The target was a TonB C-terminal domain-containing protein from Chryseobacterium, with the sequence: MKKLIIISVLLFGYFIQAQEVAGTTDLEELDLRKNKADIYNAMEKPAYFPKGSLVFRQKFAKNFKEKNVMSKETEKCELTFVIERDGTLTDIKASGTNESFNNEAIRAVSKIKDKWIPAEIDGYKVRYRFRLPLTINFK

The starting design was a 69-residue minibinder: SEEQEADDNDEEADQLLIELLREIMKMGGTEEQVAAALKKNGLSKALTFRLRLVVSMLNDAKAEAEQQQ

Co-folded model of the target and the binder:
């Protein structure tokens, strides 16, 4: 059934218990982007996906259909969207040279209905633009 | 909503994939190297593509974070 998943869990089971770095690494990415885009206040809290950035990326990748992209090469784009004060996503855009790749990225993220935790400045919820670089080889 | 019902059985598999992804990212490597290793262990092409895409996104995010130092 899921032989690789079972094997990987068995091989790294004791490592999984001791390792929690992936979650903090994902939040560090969001913090770095916020620091570059934001100019305000010491009491900032970044927007984040409640189950963690890795879960968000896995949900995005699950929705992403390779067959919808017309390419046999490495494609690249930057997917951006606004995390609203109520945790919903708006203003979803993708910028790359391959339109089928751009459109599929937009479609895939638009299917994720889980609400984000919005960013805060001084305890007030604020809108936050999230950037998700995408690179993958379709060969 | 209604589309989410079809993914019931996928929730457990998705959780196992998340755990697998955490281990793969600790080992490092390109999405192609990860895909080759996973294919040898019997993962479907679709699942392998999903994992490649996640690994690529995480590697890009890490590279951008390092550039801001």
């Amino acid at each position: 059934m899921k032989k690789l998943i079972i094997i990987s869990v068995l091989l790294f089971g004791y490592f999984i218990q001791a390792q929690e770095v992936a979650g903090t690494t994902d939040l560090e990415e969001l913090d770095l982007r916020k620091n570059k885009a934001d100019i305000y206040n010491a009491m900032e809290k970044p927007a984040y996906f409640p189950k963690g950035s890795l879960v968000f990326r896995q949900k995005f990748a699950k929705n992403f259909k390779e067959k919808n992209v017309m390419s046999k090469e490495t494609e690249k784009c930057e997917l951006t969207f606004v995390i609203e004060r109520d945790g919903t996503l708006t203003d979803i855009k993708a910028s790359g040279t391959n339109e089928s790749f751009n459109n599929e990225a937009i479609r895939a993220v638009s299917k994720i209905k889980d609400k984000w935790i919005p960013a805060e400045i001084d305890g007030y919820k604020v809108r936050y633009r999230f950037r998700l670089p995408l690179t993958i080889n379709f060969k | 909503s209604e589309e989410q019902e079809a993914d019931d059985n996928d929730e457990e598999a998705d959780q196992l994939l998340i755990e697998l992804l955490r281990e793969i990212m600790k080992m490092g490597g390109t999405e192609e190297q990860v895909a080759a290793a996973l294919k040898k262990n019997g993962l479907s092409k679709a699942l392998t593509f999903r994992l490649r895409l996640v690994v690529s996104m995480l590697n890009d995010a890490k590279a951008e974070a390092e550039q801001q130092q």

The site comprised a target helix bearing L54, R57, Q58, F60, A61 and K62, a strand including L132 to N137, and the nearby F64, E66 and F138. The binder's fourth helix laid F49, L53 and M57 across its hydrophobic part, while the second helix met target L54, Q58 and K62. All structures and binding outcomes were computed rather than measured.

For the first mutant, which combined E23W and R50D, the predicted effect on binding was strongly unfavorable. Binder E23 had no stable contact, whereas R50 had rested against target A61 and K62, and the mutant could not be placed reliably. A short, acidic aspartate may have been unable to replace the arginine's packing, although the two substitutions were not separated.

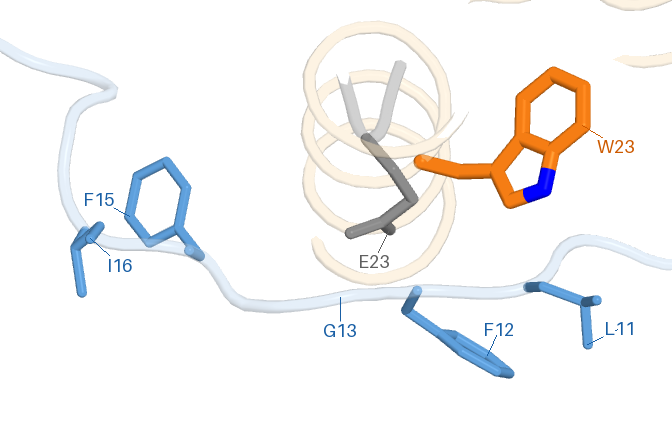
Binder E23W with target L11, F12, G13, F15 and I16, showing the old side chain in gray, the new in orange and target residues in blue. The close-ups each come from a single predicted structure, whose polar contacts are dashed; the discussion ignores those that don't recur across predictions.

When F49Y was made, the binder was predicted to bind far worse. F49 had nestled among target F64, E66, I136 and F138, and with tyrosine no convincing complex emerged. Since only a hydroxyl was added, this largely nonpolar pocket probably lacked the room or a hydrogen-bonding partner for it.

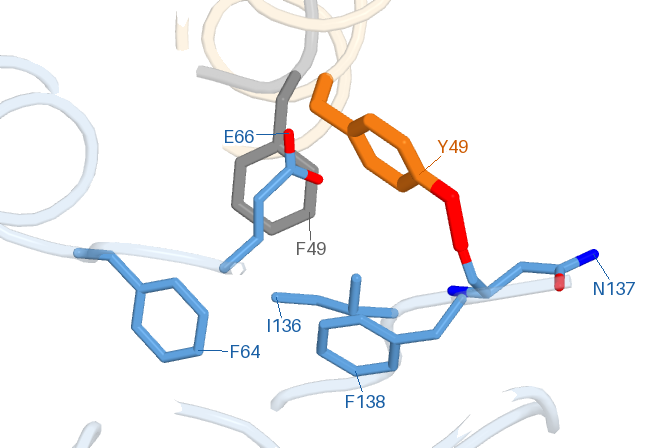
Binder F49Y with target F64, E66, I136, N137 and F138.

Following N41Q, M57Y and D60P, the target was expected to be bound far more weakly, with no dependable binding mode. Binder M57 had contacted target R57, F60, L132 and L134, D60 had grazed P133 and T135, and N41 had no lasting partner. A rigid ring replacing flexible methionine, or a proline disrupting the fourth helix, could each have been responsible.

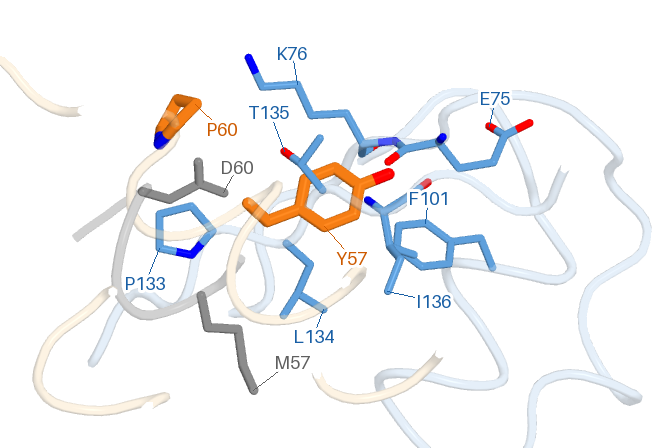
Binder M57Y and D60P, superimposed on the earlier pose, with target residues including P133 to I136.

M57Q with L58Y left the design a much weaker predicted binder, of uncertain placement. Glutamine put a polar amide where M57 had met target F60, L132 and L134, and tyrosine enlarged a side chain that had lain against target L54 and R57. Either lost hydrophobic packing or crowding was plausible.

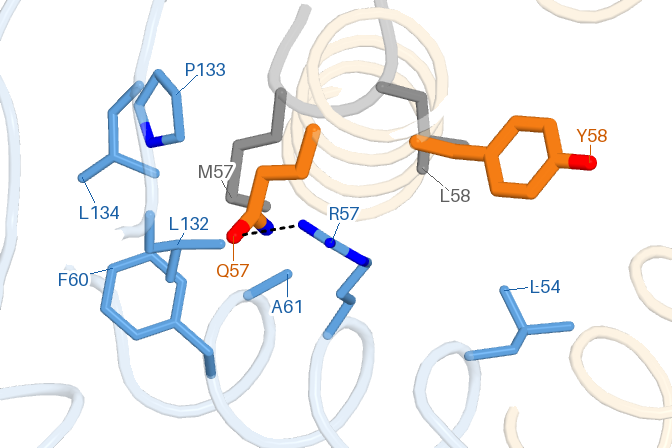
Binder M57Q and L58Y with target residues including L54, R57, F60, L132 and L134.

The mutant carrying E19L, F49L and E64T was expected to bind more weakly than the starting design. Its position on the target was unresolved. Binder E19 had made no regular contact and E64 had only brushed target P133, so suspicion fell on position 49, where leucine may have underfilled the space between target F64, I136 and F138.

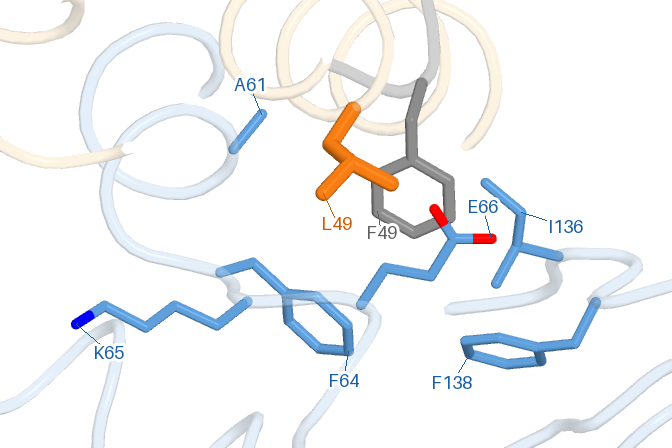
Binder F49L, superimposed on the earlier pose, with target residues including F64, E66, I136 and F138.

By the model's reckoning, the E19R mutant was a far stronger binder, and it became the best design so far. Neither glutamate nor arginine at this second-helix position touched the target consistently, but the binder settled differently on the site. The charge reversal may have acted at a distance or within the binder; direct contacts did not explain the gain.

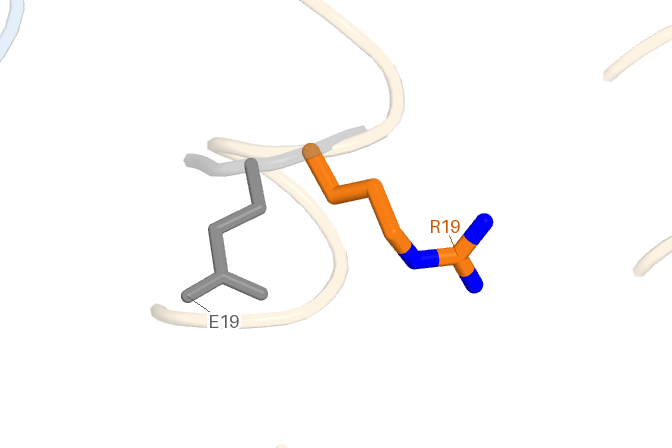
Binder E19R, with the old binder superimposed on the new pose and no target residue near enough to draw.

For E64Q, the computed verdict was neutral, and glutamate was retained. Binder E64 had only skimmed target P133, and glutamine found no stable partner, suggesting that this position contributed little in that design.

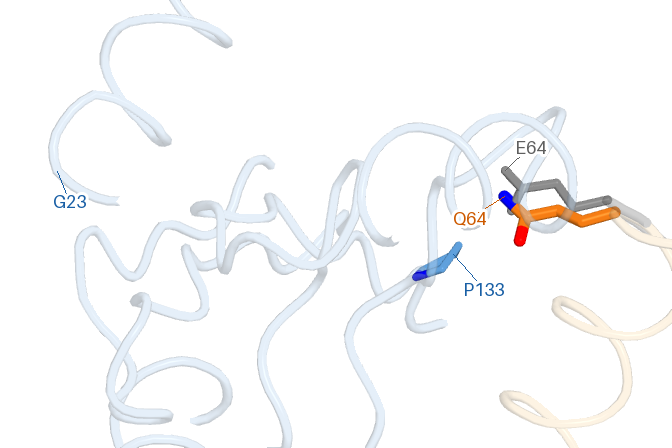
Binder E64Q with target G23 and P133.

When R50L, K62R and E64Q were made in the binder, it was predicted to bind far worse than the best design so far. No reliable complex was obtained. E64Q alone had been neutral and the binder's K62 had no steady partner, so the likeliest cause was the loss of R50 from beside target A61 and K62.

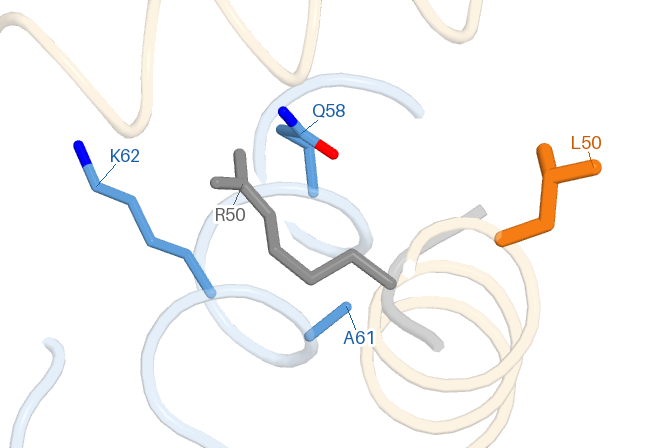
Binder R50L, superimposed on the earlier pose, with target Q58, A61 and K62.

Following D10R, modelled binding was far weaker. The aspartate, in a binder loop, had made no persistent contact, whereas the arginine just reached target K62 and the binder moved. Bringing a positive charge near that lysine may have been repulsive.

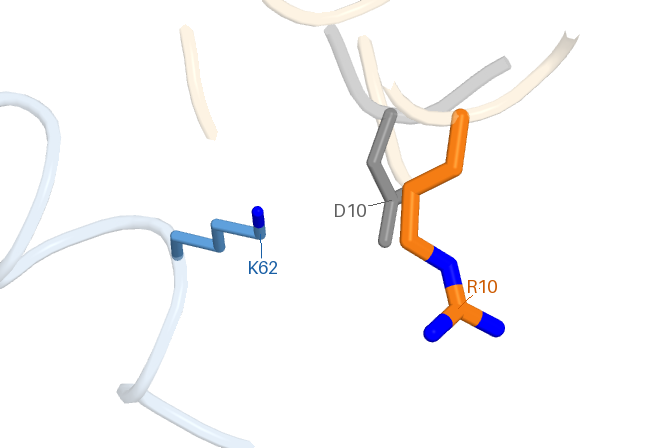
Binder D10R with target K62.

L21S with D60I left the design a stronger predicted binder, and both substitutions were carried forward. Binder D60 had by then come to rest on target P133, and isoleucine covered both P133 and L134. Meanwhile, serine only grazed target L54, against which L21 had been lying, and binder V54 lost its contact with target R57. Better nonpolar coverage of the strand may have outweighed these losses, but neither substitution was tested alone.

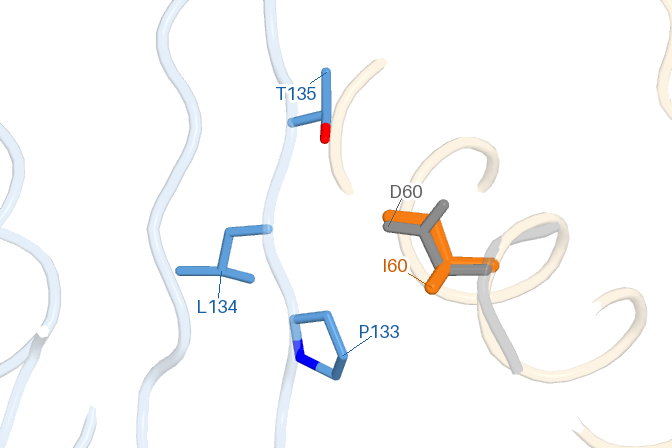
Binder D60I with target P133, L134 and T135.

The mutant combining R50G, L53W and I60L was expected to bind much more weakly than the best design so far, and had no well-defined pose. All three binder positions had engaged the target: R50 at A61 and K62, L53 among F60, A61, F64 and I136, and I60 at P133 and L134. Glycine removed a side chain and could have loosened the helix, while tryptophan was probably too bulky.

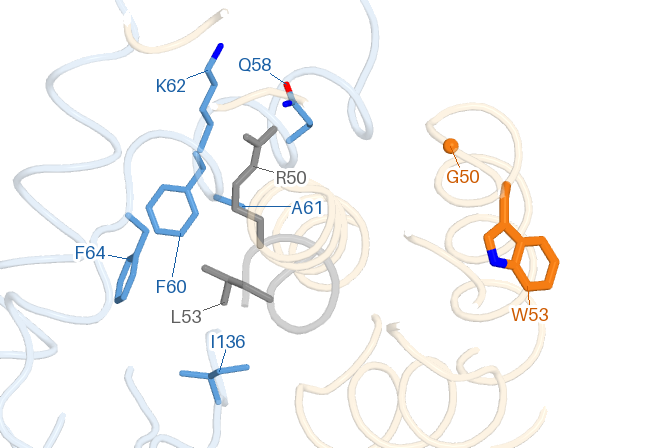
Binder L53W and R50G, superimposed on the earlier pose, with target Q58, F60, A61, K62, F64 and I136.

According to the model, N9Q with R50T gave a far weaker binder, which could not be positioned with confidence. Binder N9 had no regular contact, which again pointed to position 50. Threonine is short, branched and less suited to helices, and probably could not reproduce the arginine's reach across target A61 and K62.

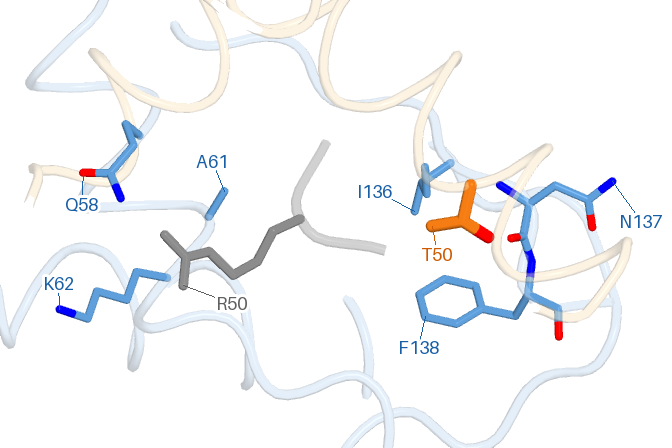
Binder R50T, superimposed on the earlier pose, with target residues including Q58, A61 and K62.

For R19E, which restored the starting residue, the predicted verdict was strongly unfavorable. Once more the binder moved, although neither side chain held a contact with the target. The preference for arginine over glutamate thus persisted in a second background, still without a contact to account for it.

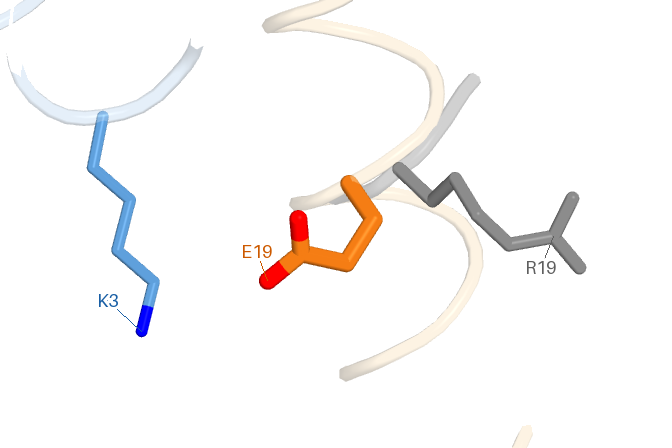
Binder R19E with target K3, the old binder superimposed on the new pose.

When D7R and N9L were introduced into the first helix, the binder was computed to bind far worse. Neither position engaged the target steadily before or after, so the contacts left both the loss and an accompanying change of pose unexplained. Together with D10R, this suggested that added positive charge was not helpful everywhere.

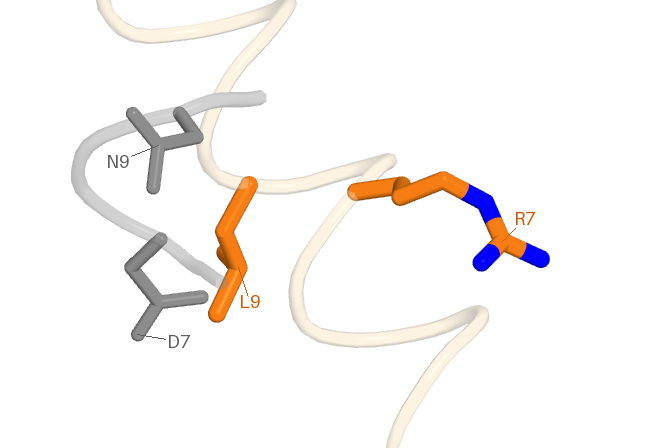
Binder N9L and D7R, with the old binder superimposed on the new pose and no target residue near enough to draw.

Following D10S, L17I and K26A, the target was predicted to be bound better, and all three entered the best design so far. Binder I17 lay against target Q58, where leucine had made no stable contact, while positions 10 and 26 remained unengaged. Binder I18 also gained a contact with target L54 as binder L58 lost one. Closer packing of the second helix was a plausible cause, though no single substitution could be credited.

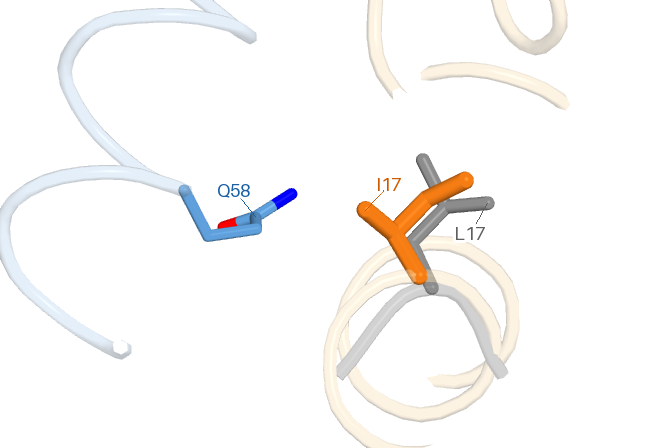
Binder L17I with target Q58.

L53K with I60V left the design a much weaker binder in the model, without a credible pose. Lysine placed a charge where L53 had sat among target F60, A61, F64 and I136, probably at a high cost in desolvation. Valine also shortened the side chain covering target P133 and L134, and may have contributed.

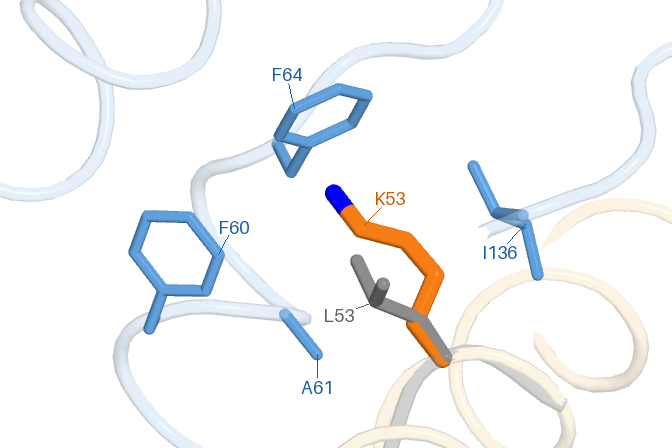
Binder L53K, superimposed on the earlier pose, with target F60, A61, F64 and I136.

The mutant bearing R22P, R50H and I60Y was expected to bind far more weakly, and its placement was uncertain. Binder R22 had contacted target L54, R50 had met A61 and K62, and I60 had covered P133 and L134. Proline could have distorted the second helix, and either new ring might have fitted poorly, so the cause could not be assigned.

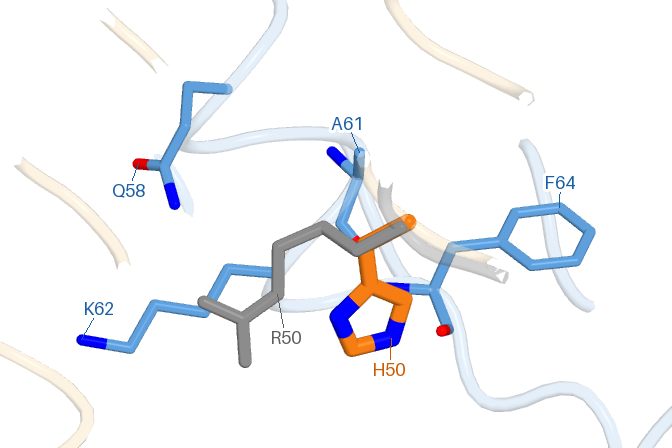
Binder R50H, superimposed on the earlier pose, with target Q58, A61, K62 and F64.

The best design overall carried D10S, L17I, E19R, L21S, K26A and D60I: SEEQEADDNSEEADQLIIRLSREIMAMGGTEEQVAAALKKNGLSKALTFRLRLVVSMLNIAKAEAEQQQ

It was predicted to bind far better than the starting design, and its interface was modelled with confidence.

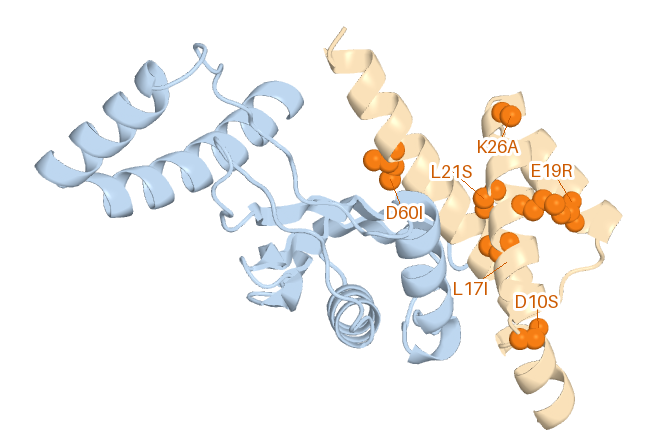
The final complex, with the target in pale blue, the binder in pale orange and side chains differing from the start as orange spheres.

Taken together, the predictions favored a closely fitted hydrophobic face on the binder's fourth helix. This comprised F49 against target F64, I136 and F138, L53 against F60, A61, F64 and I136, M57 against F60, L132 and L134, and I60 over P133 and L134. The evidence was most direct at position 49, where even tyrosine was poorly tolerated. The preference for medium-sized nonpolar side chains at 53, 57 and 60 was inferred from combined substitutions.

Around this core, the favored design kept the long side chain of R50 against target A61 and K62; every mutant that replaced it fared far worse, although each carried other changes. Binder R52 and S56 hydrogen-bonded to the target backbone at N137 and T135, respectively, and E64 formed a salt bridge with target R131. Along the target helix, binder D14 paired with K62 and hydrogen-bonded to Q58, N9 made a backbone hydrogen bond with K62, and I17, I18 and R22 covered Q58 and L54.

The predictions also favored arginine over glutamate at binder position 19, despite its lack of a steady contact. They argued against arginine at position 10, near target K62, and, more tentatively, against charged, polar or oversized side chains in the hydrophobic core and proline in either contacting helix.